One arginine on a strand of our target, an IclR-ED domain-containing protein from Agrobacterium rosae, offers a partner two things at once: a backbone to pair with and a positive charge. Nearby, leucines and phenylalanines form a broad nonpolar surface.

Here is the target: MWSTGLPSRSTGPAIIHQVKAFYIRTEGNHLCVVRSRVNRNHSCFVDVGVSVSLSHGGSAASVLQAYSEPDNPLFQDVRENGYSITRGERLRHYASISIPLFDADRTFLGALTISALSVDATNEDFFGFADLLLERFNDPGLRRGLSSGFQD

And here is the starting design, a 92-residue minibinder: DETLEIAVPTDSGKYVKIEIPVTKDMPVDELAKKVNEEIKEARKNGSSVSESSKSSSIKLGLKKAKKLLKKGNLEKIAVIAQILLFLVLANL

The two are predicted to dock like this:
């Protein structure tokens, strides 16, 4: 799909409407600490730094619970798959994929999420996004540069 | 064009929201350096990035956020912000 030159299903509009975010868990809530958004109609998303209950659902909430509650059987599939895809759980017109991020000590950090309009992104599109995210974390050049900025 | 929004814990114990505009032509390493510099400045000054960031910090539930964002977590957030910026520039 993504290797055919022009995307056959996800065009520039789907990319334009994407929201990329990183969430951490705060007790029974989750908190968006980093977000990248197009300056368009995404005002329905809760602002950065505001806590929202995990009970509202969504792919980020599922990942956060799966990796912070390792004995909870409700999230075993998420742990086995290494991702969560949900549609319309938090926002009716949006779908999202989330993956867990870990630090070098193998400590769970939080959930990296890509959200898009549900009509613009198939599960296959989301799998492609997940592969790109994982590839970027394994890029030695990018990882080295980011570590240098970190240690100051 | 996109906007990168980051919640930064400060020495005063408040969060400030910083916003960094991202253009598609901006080199990734230049943007990563800018993100790291702005995070460090916001953390050092406690309130100085913008007046709107000051208002957002009050709304962020200071005590909960402070407890969860240790110094190491802030640095990891900066790395994740750089990864998100790279994905934006790659037109994911």

That arginine is target R35. The binder's first strand pairs with the target from V33 to R37, while its third helix lies against the nonpolar surface. Every structure and outcome here comes from prediction, and none from measurement. Each trial changes the parent sequence, meaning the best binder so far.

We begin with K76S. This lysine in the binder's third helix forms a salt bridge with target D103 and leans on L109 and F150. The modelled interaction is about as strong as before, so the parent stays. Serine makes no lasting contact, but the binder shifts and finds others, including a hydrogen bond from its T3 to target N39, which may compensate.

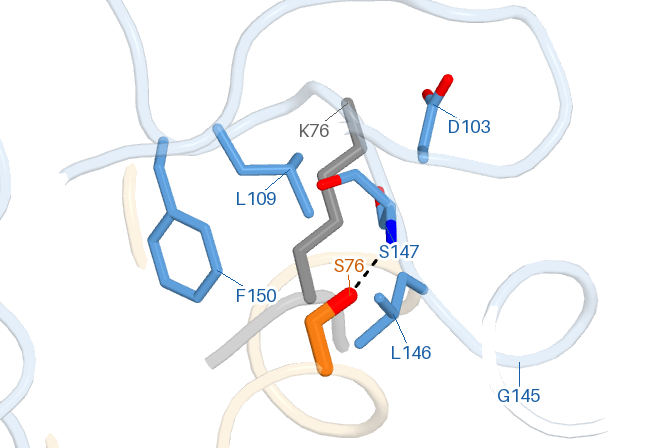
K76S near target D103, L109 and F150, with the old side chain gray, the new one orange and target residues blue. In every panel, a dashed line is a polar contact in that particular model; the discussion ignores those that don't recur across predictions.

Trial 2 is E2K+L4R+E5F+I6M, all in the first strand. Binder E2 forms a salt bridge with target K20, and E5 does so with R35 and R37; L4 touches target S36, and I6 touches V34. The calculation strongly disfavors the set and yields no reliable arrangement. Trading acids for bases beside a positive surface is a plausible cause, though no single replacement can be blamed.

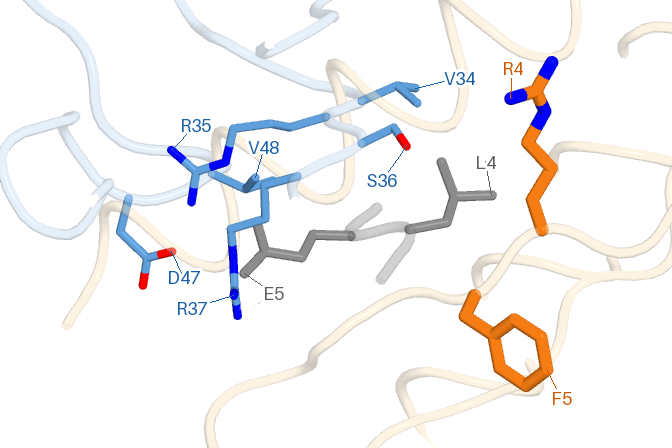
E5F and L4R, laid onto the parent's pose, near target R35, S36 and R37.

Next comes D1N+L4W+E19K+L68T. Binder D1 grazes target V38 and N39, L4 meets S36, E19 brushes R37, and L68 rests on I24. Together these are predicted to destabilize the complex. Tryptophan reaches target K20 and V34 through S36, but the other new residues make no stable contact, and in the shifted pose binder E2 loses its hydrogen bond to S36. Touching more residues at one position evidently guarantees nothing.

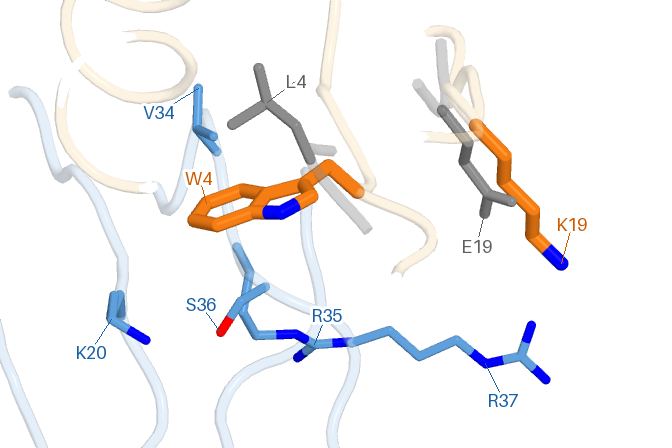
L4W and E19K with target K20 and V34 through R37.

Q82S replaces a third-helix glutamine that has no consistent partner. The calculation is indifferent, and we keep the parent. Serine just reaches target V34. As the pose shifts, a salt bridge from binder E19 to target R37 appears and the one from K76 to D103 disappears, perhaps an even trade.

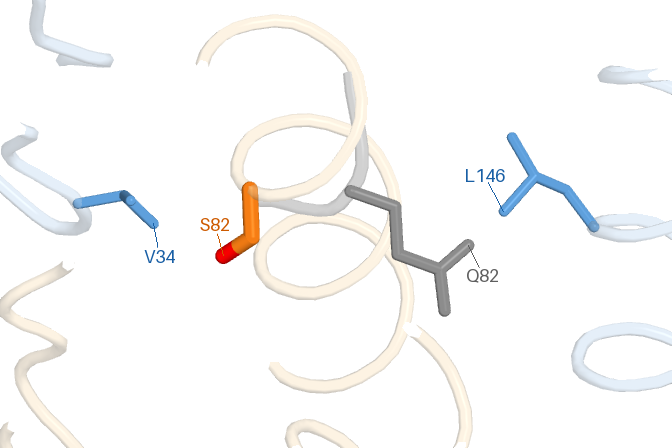
Q82S with target V34 and L146.

Now consider E5Y. Besides its salt bridges, binder E5 pairs with the backbone of target R35, touches V48 and lies near the similarly charged D47. The modelled interaction gets weaker, and the binder cannot be placed with confidence. Tyrosine can still make backbone hydrogen bonds, so the missing negative charge is the likely problem.

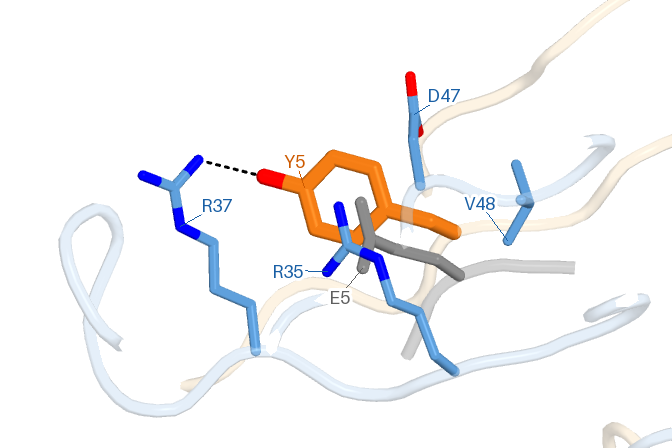
E5Y among target R35, R37, D47 and V48.

One position along, I6N replaces the isoleucine lying against target V34. This is predicted to destabilize the complex severely, and no dependable pose emerges. Isoleucine suits both a strand and a nonpolar neighbor, whereas asparagine is poor on both counts, which may explain the loss.

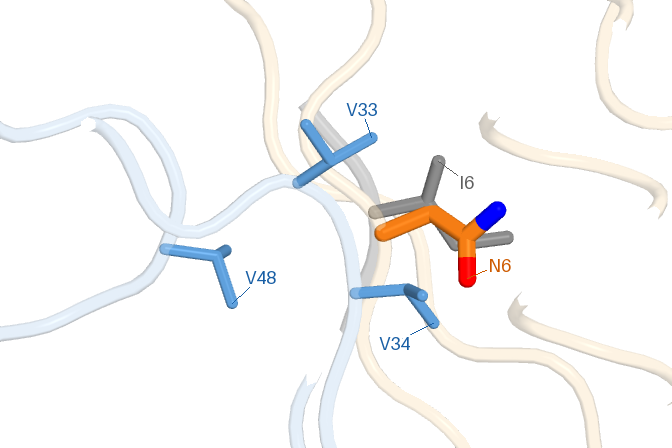
I6N beside target V33, V34 and V48.

Trial 7, V88Y, enlarges a third-helix residue that contacts target K20. Predicted stability hardly moves, and the parent stands. The ring only skims target K20 and S36, suggesting that there is room here but little to grip.

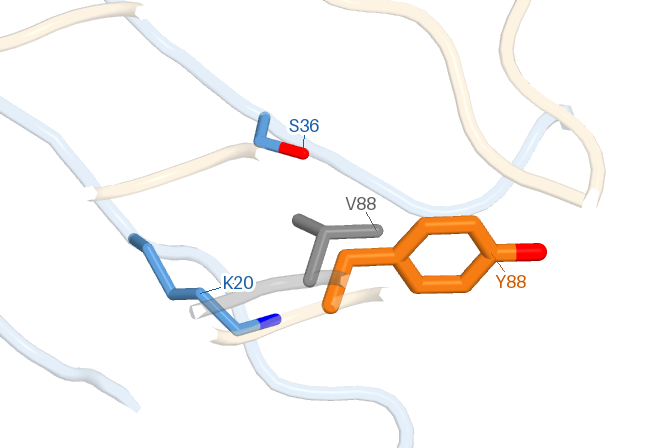
V88Y near target K20 and S36.

With L4E, an acid takes the place of the leucine touching target S36. The modelled interaction gets much weaker, with no trustworthy pose. So negative charge does not help everywhere along this strand. The leucine may support the binder's own fold, but its modest target contact does not explain so large a loss.

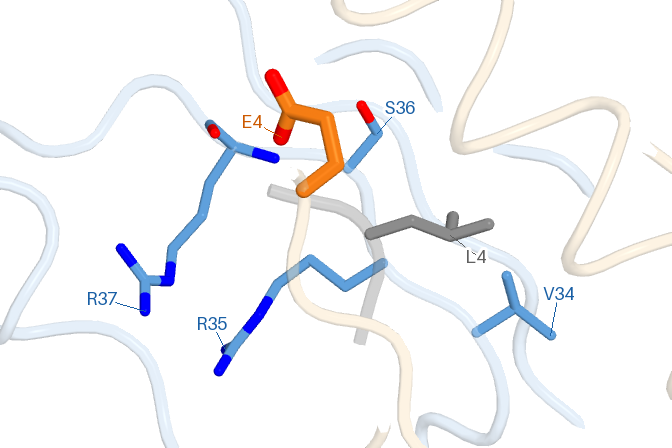
L4E, laid onto the parent's pose, beside target V34 through R37.

E5N returns to the glutamate that bridges target R35 and R37. The calculation disfavors it, and the binder's placement is uncertain. A small polar side chain fares no better than tyrosine did, supporting the idea that the charge itself matters.

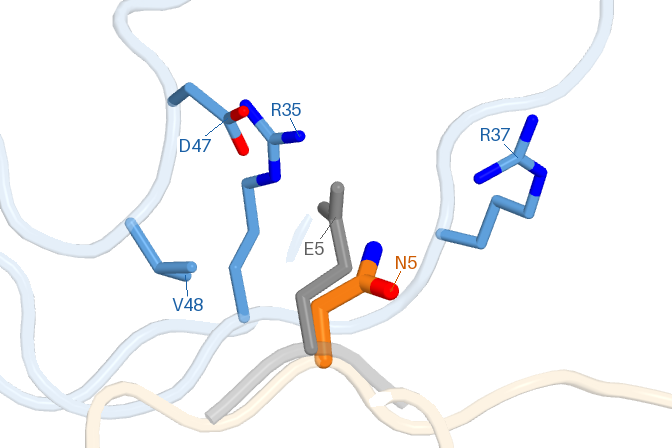
E5N with target R35, R37, D47 and V48.

L69V shortens a binder loop residue that only brushes target V33. The modelled interaction is essentially unchanged, so the replacement is set aside. Valine has no regular contact, but there was probably little to lose.

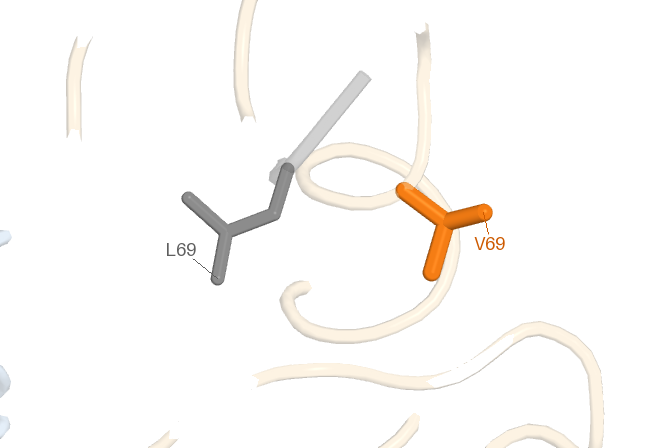
L69V, with the old binder laid onto the new pose and no target residue close enough to draw.

Trial 11 is A7L. This first-strand alanine engages the target only through backbone pairing with V33. The replacement is predicted to stabilize the complex greatly, and it joins the parent sequence. Leucine keeps the pairing and adds side-chain contact with target V33, V48 and G49, apparently covering a nonpolar patch that alanine cannot reach. Elsewhere, binder N36 now meets target F150, and N91 hydrogen-bonds to Q18.

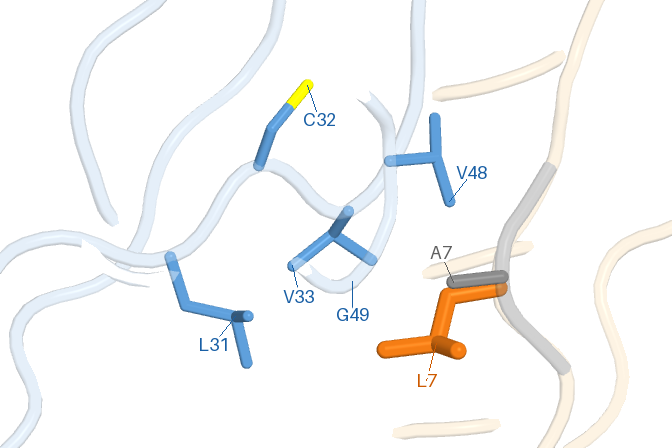
A7L with target V33, V48 and G49.

On this new parent, E2R reverses the charge of the glutamate that bridges target K20, hydrogen-bonds to S36 and touches R37 and V38. The modelled interaction weakens. Arginine still touches R37 and V38 and finds the backbone of target Q18, but it puts a positive charge beside K20. Attraction has probably become repulsion.

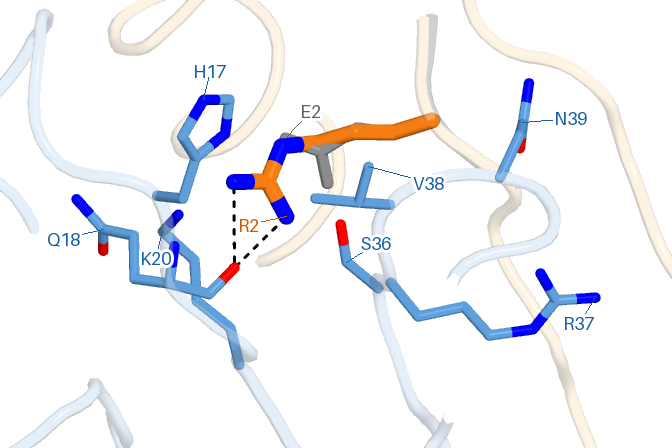
E2R near target Q18, K20, S36, R37 and V38.

K64H alters a second-helix lysine that, in this parent, forms a salt bridge with target E27. The calculation shows no real preference, and lysine stays. Histidine makes only glancing contact with target T26 and E27, so that bridge seems dispensable, although new contacts from binder F86 and L87 could mask a cost.

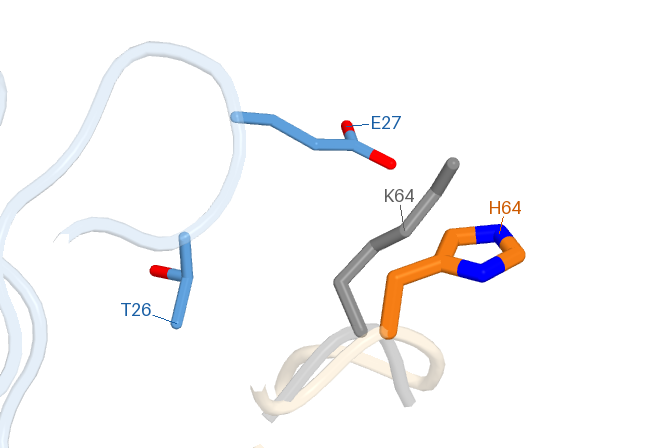
K64H beside target T26 and E27.

Then we have E2N+L4F+K40E+I83Y. Binder E2 bridges target K20, L4 touches S36, K40 leans on F150, and I83 sits against F137. The combination is disfavored by the calculation. Tyrosine adds target L142 and L146, with a hydrogen bond to the latter's backbone, and phenylalanine keeps S36. However, E40 leaves F150, and N2 retains only R37. Losing the K20 salt bridge would fit the E2R result, but the effects cannot be separated.

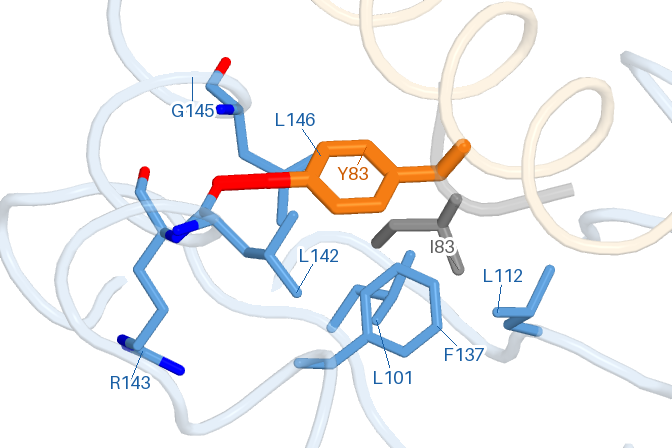
I83Y among target F137, L142 and L146.

Trial 15 combines K66I+L68W+V79F+F86M. In the parent, binder K66 and V79 have no persistent target contact, L68 grazes target I24 and R25, and F86 rests on L132 and R136. The modelled interaction gets stronger, and the whole set is carried forward. W68 lies against target F22 and I24 and hydrogen-bonds to the backbone of L109. F79 reaches target L109, R143 and L146, M86 meets W2, F137 and L146, and I66 stays out of contact. Fuller coverage of the nonpolar surface is the likely benefit, though the credit belongs to the group.

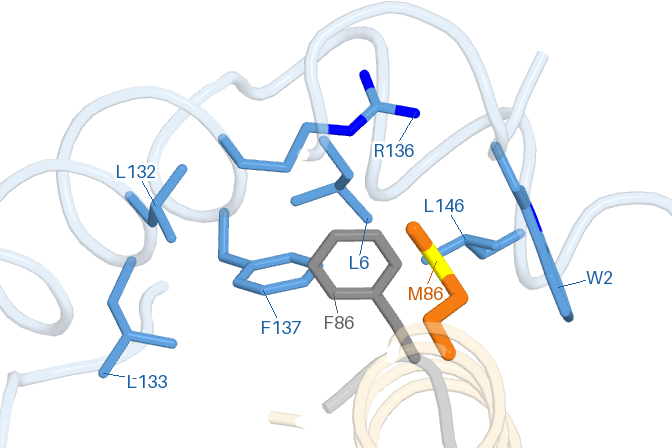
F86M with target W2, L132, R136, F137 and L146.

Now take K17A+I39L+R43T+A90R. Binder K17 forms a salt bridge with target D47 and touches V48, I39 contacts F150, R43 has no regular partner, and A90 skims target L6 through R9. The predicted complex is greatly destabilized, and the parent is retained. Alanine gives up the bridge, L39 loses F150, and T43 adds no contact. R90 touches target L132 but sits near the positive R136, and binder E19 loses its bridge to R37. Any of these could contribute.

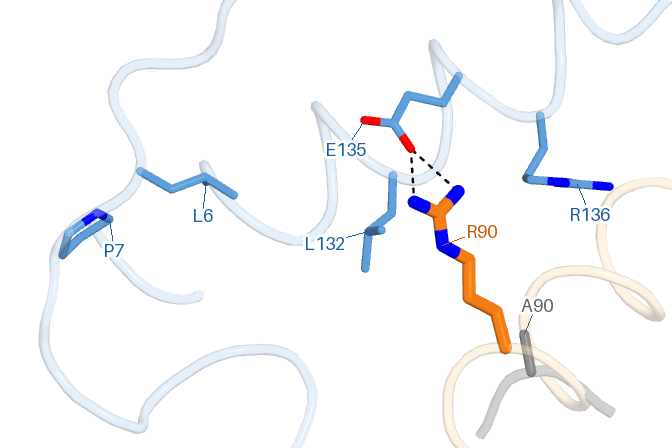
A90R near target L6, P7, L132 and R136.

The best design overall is therefore that of trial 15, carrying A7L+K66I+L68W+V79F+F86M. Its interface is confidently modelled, and its predicted interaction is much stronger than at the start.

Its sequence is: DETLEILVPTDSGKYVKIEIPVTKDMPVDELAKKVNEEIKEARKNGSSVSESSKSSSIKLGLKKAIKWLKKGNLEKIAFIAQILLMLVLANL

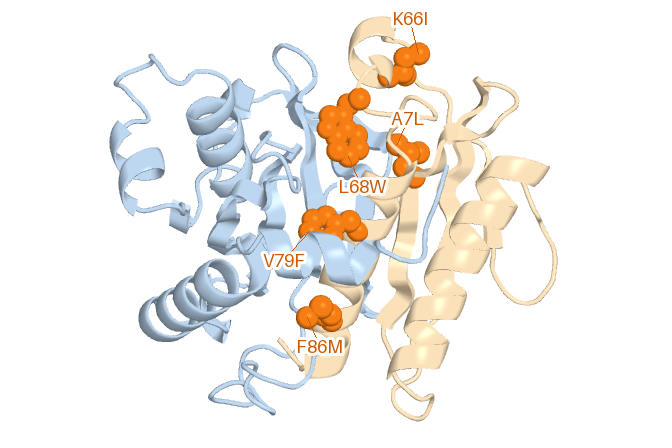
The whole final complex, with the target pale blue, the binder pale orange and side chains that differ from the start as orange spheres.

So what does this target want? The predictions favor a binder strand paired with target V33 to R37, with glutamate at binder position 2 for target K20 and at position 5 for R35 and R37. They favor keeping binder L4 and I6, and placing leucine at position 7 against target V33 and V48, the clearest gain from a single replacement.

Across the nonpolar surface, they favor binder W68, F79 and M86 as a group, alongside the original I80, I83, L84 and L87, covering target F22, I24, L109, L112, F137 and L146. The replacements tried at binder positions 64, 69, 76, 82 and 88 make little predicted difference.

What the calculation disfavors is removing or reversing the strand's negative charges, putting an acid at position 4, or putting asparagine at position 6. With less certainty, it also argues against giving up binder K17's bridge to target D47 or bringing a positive charge up to target R136.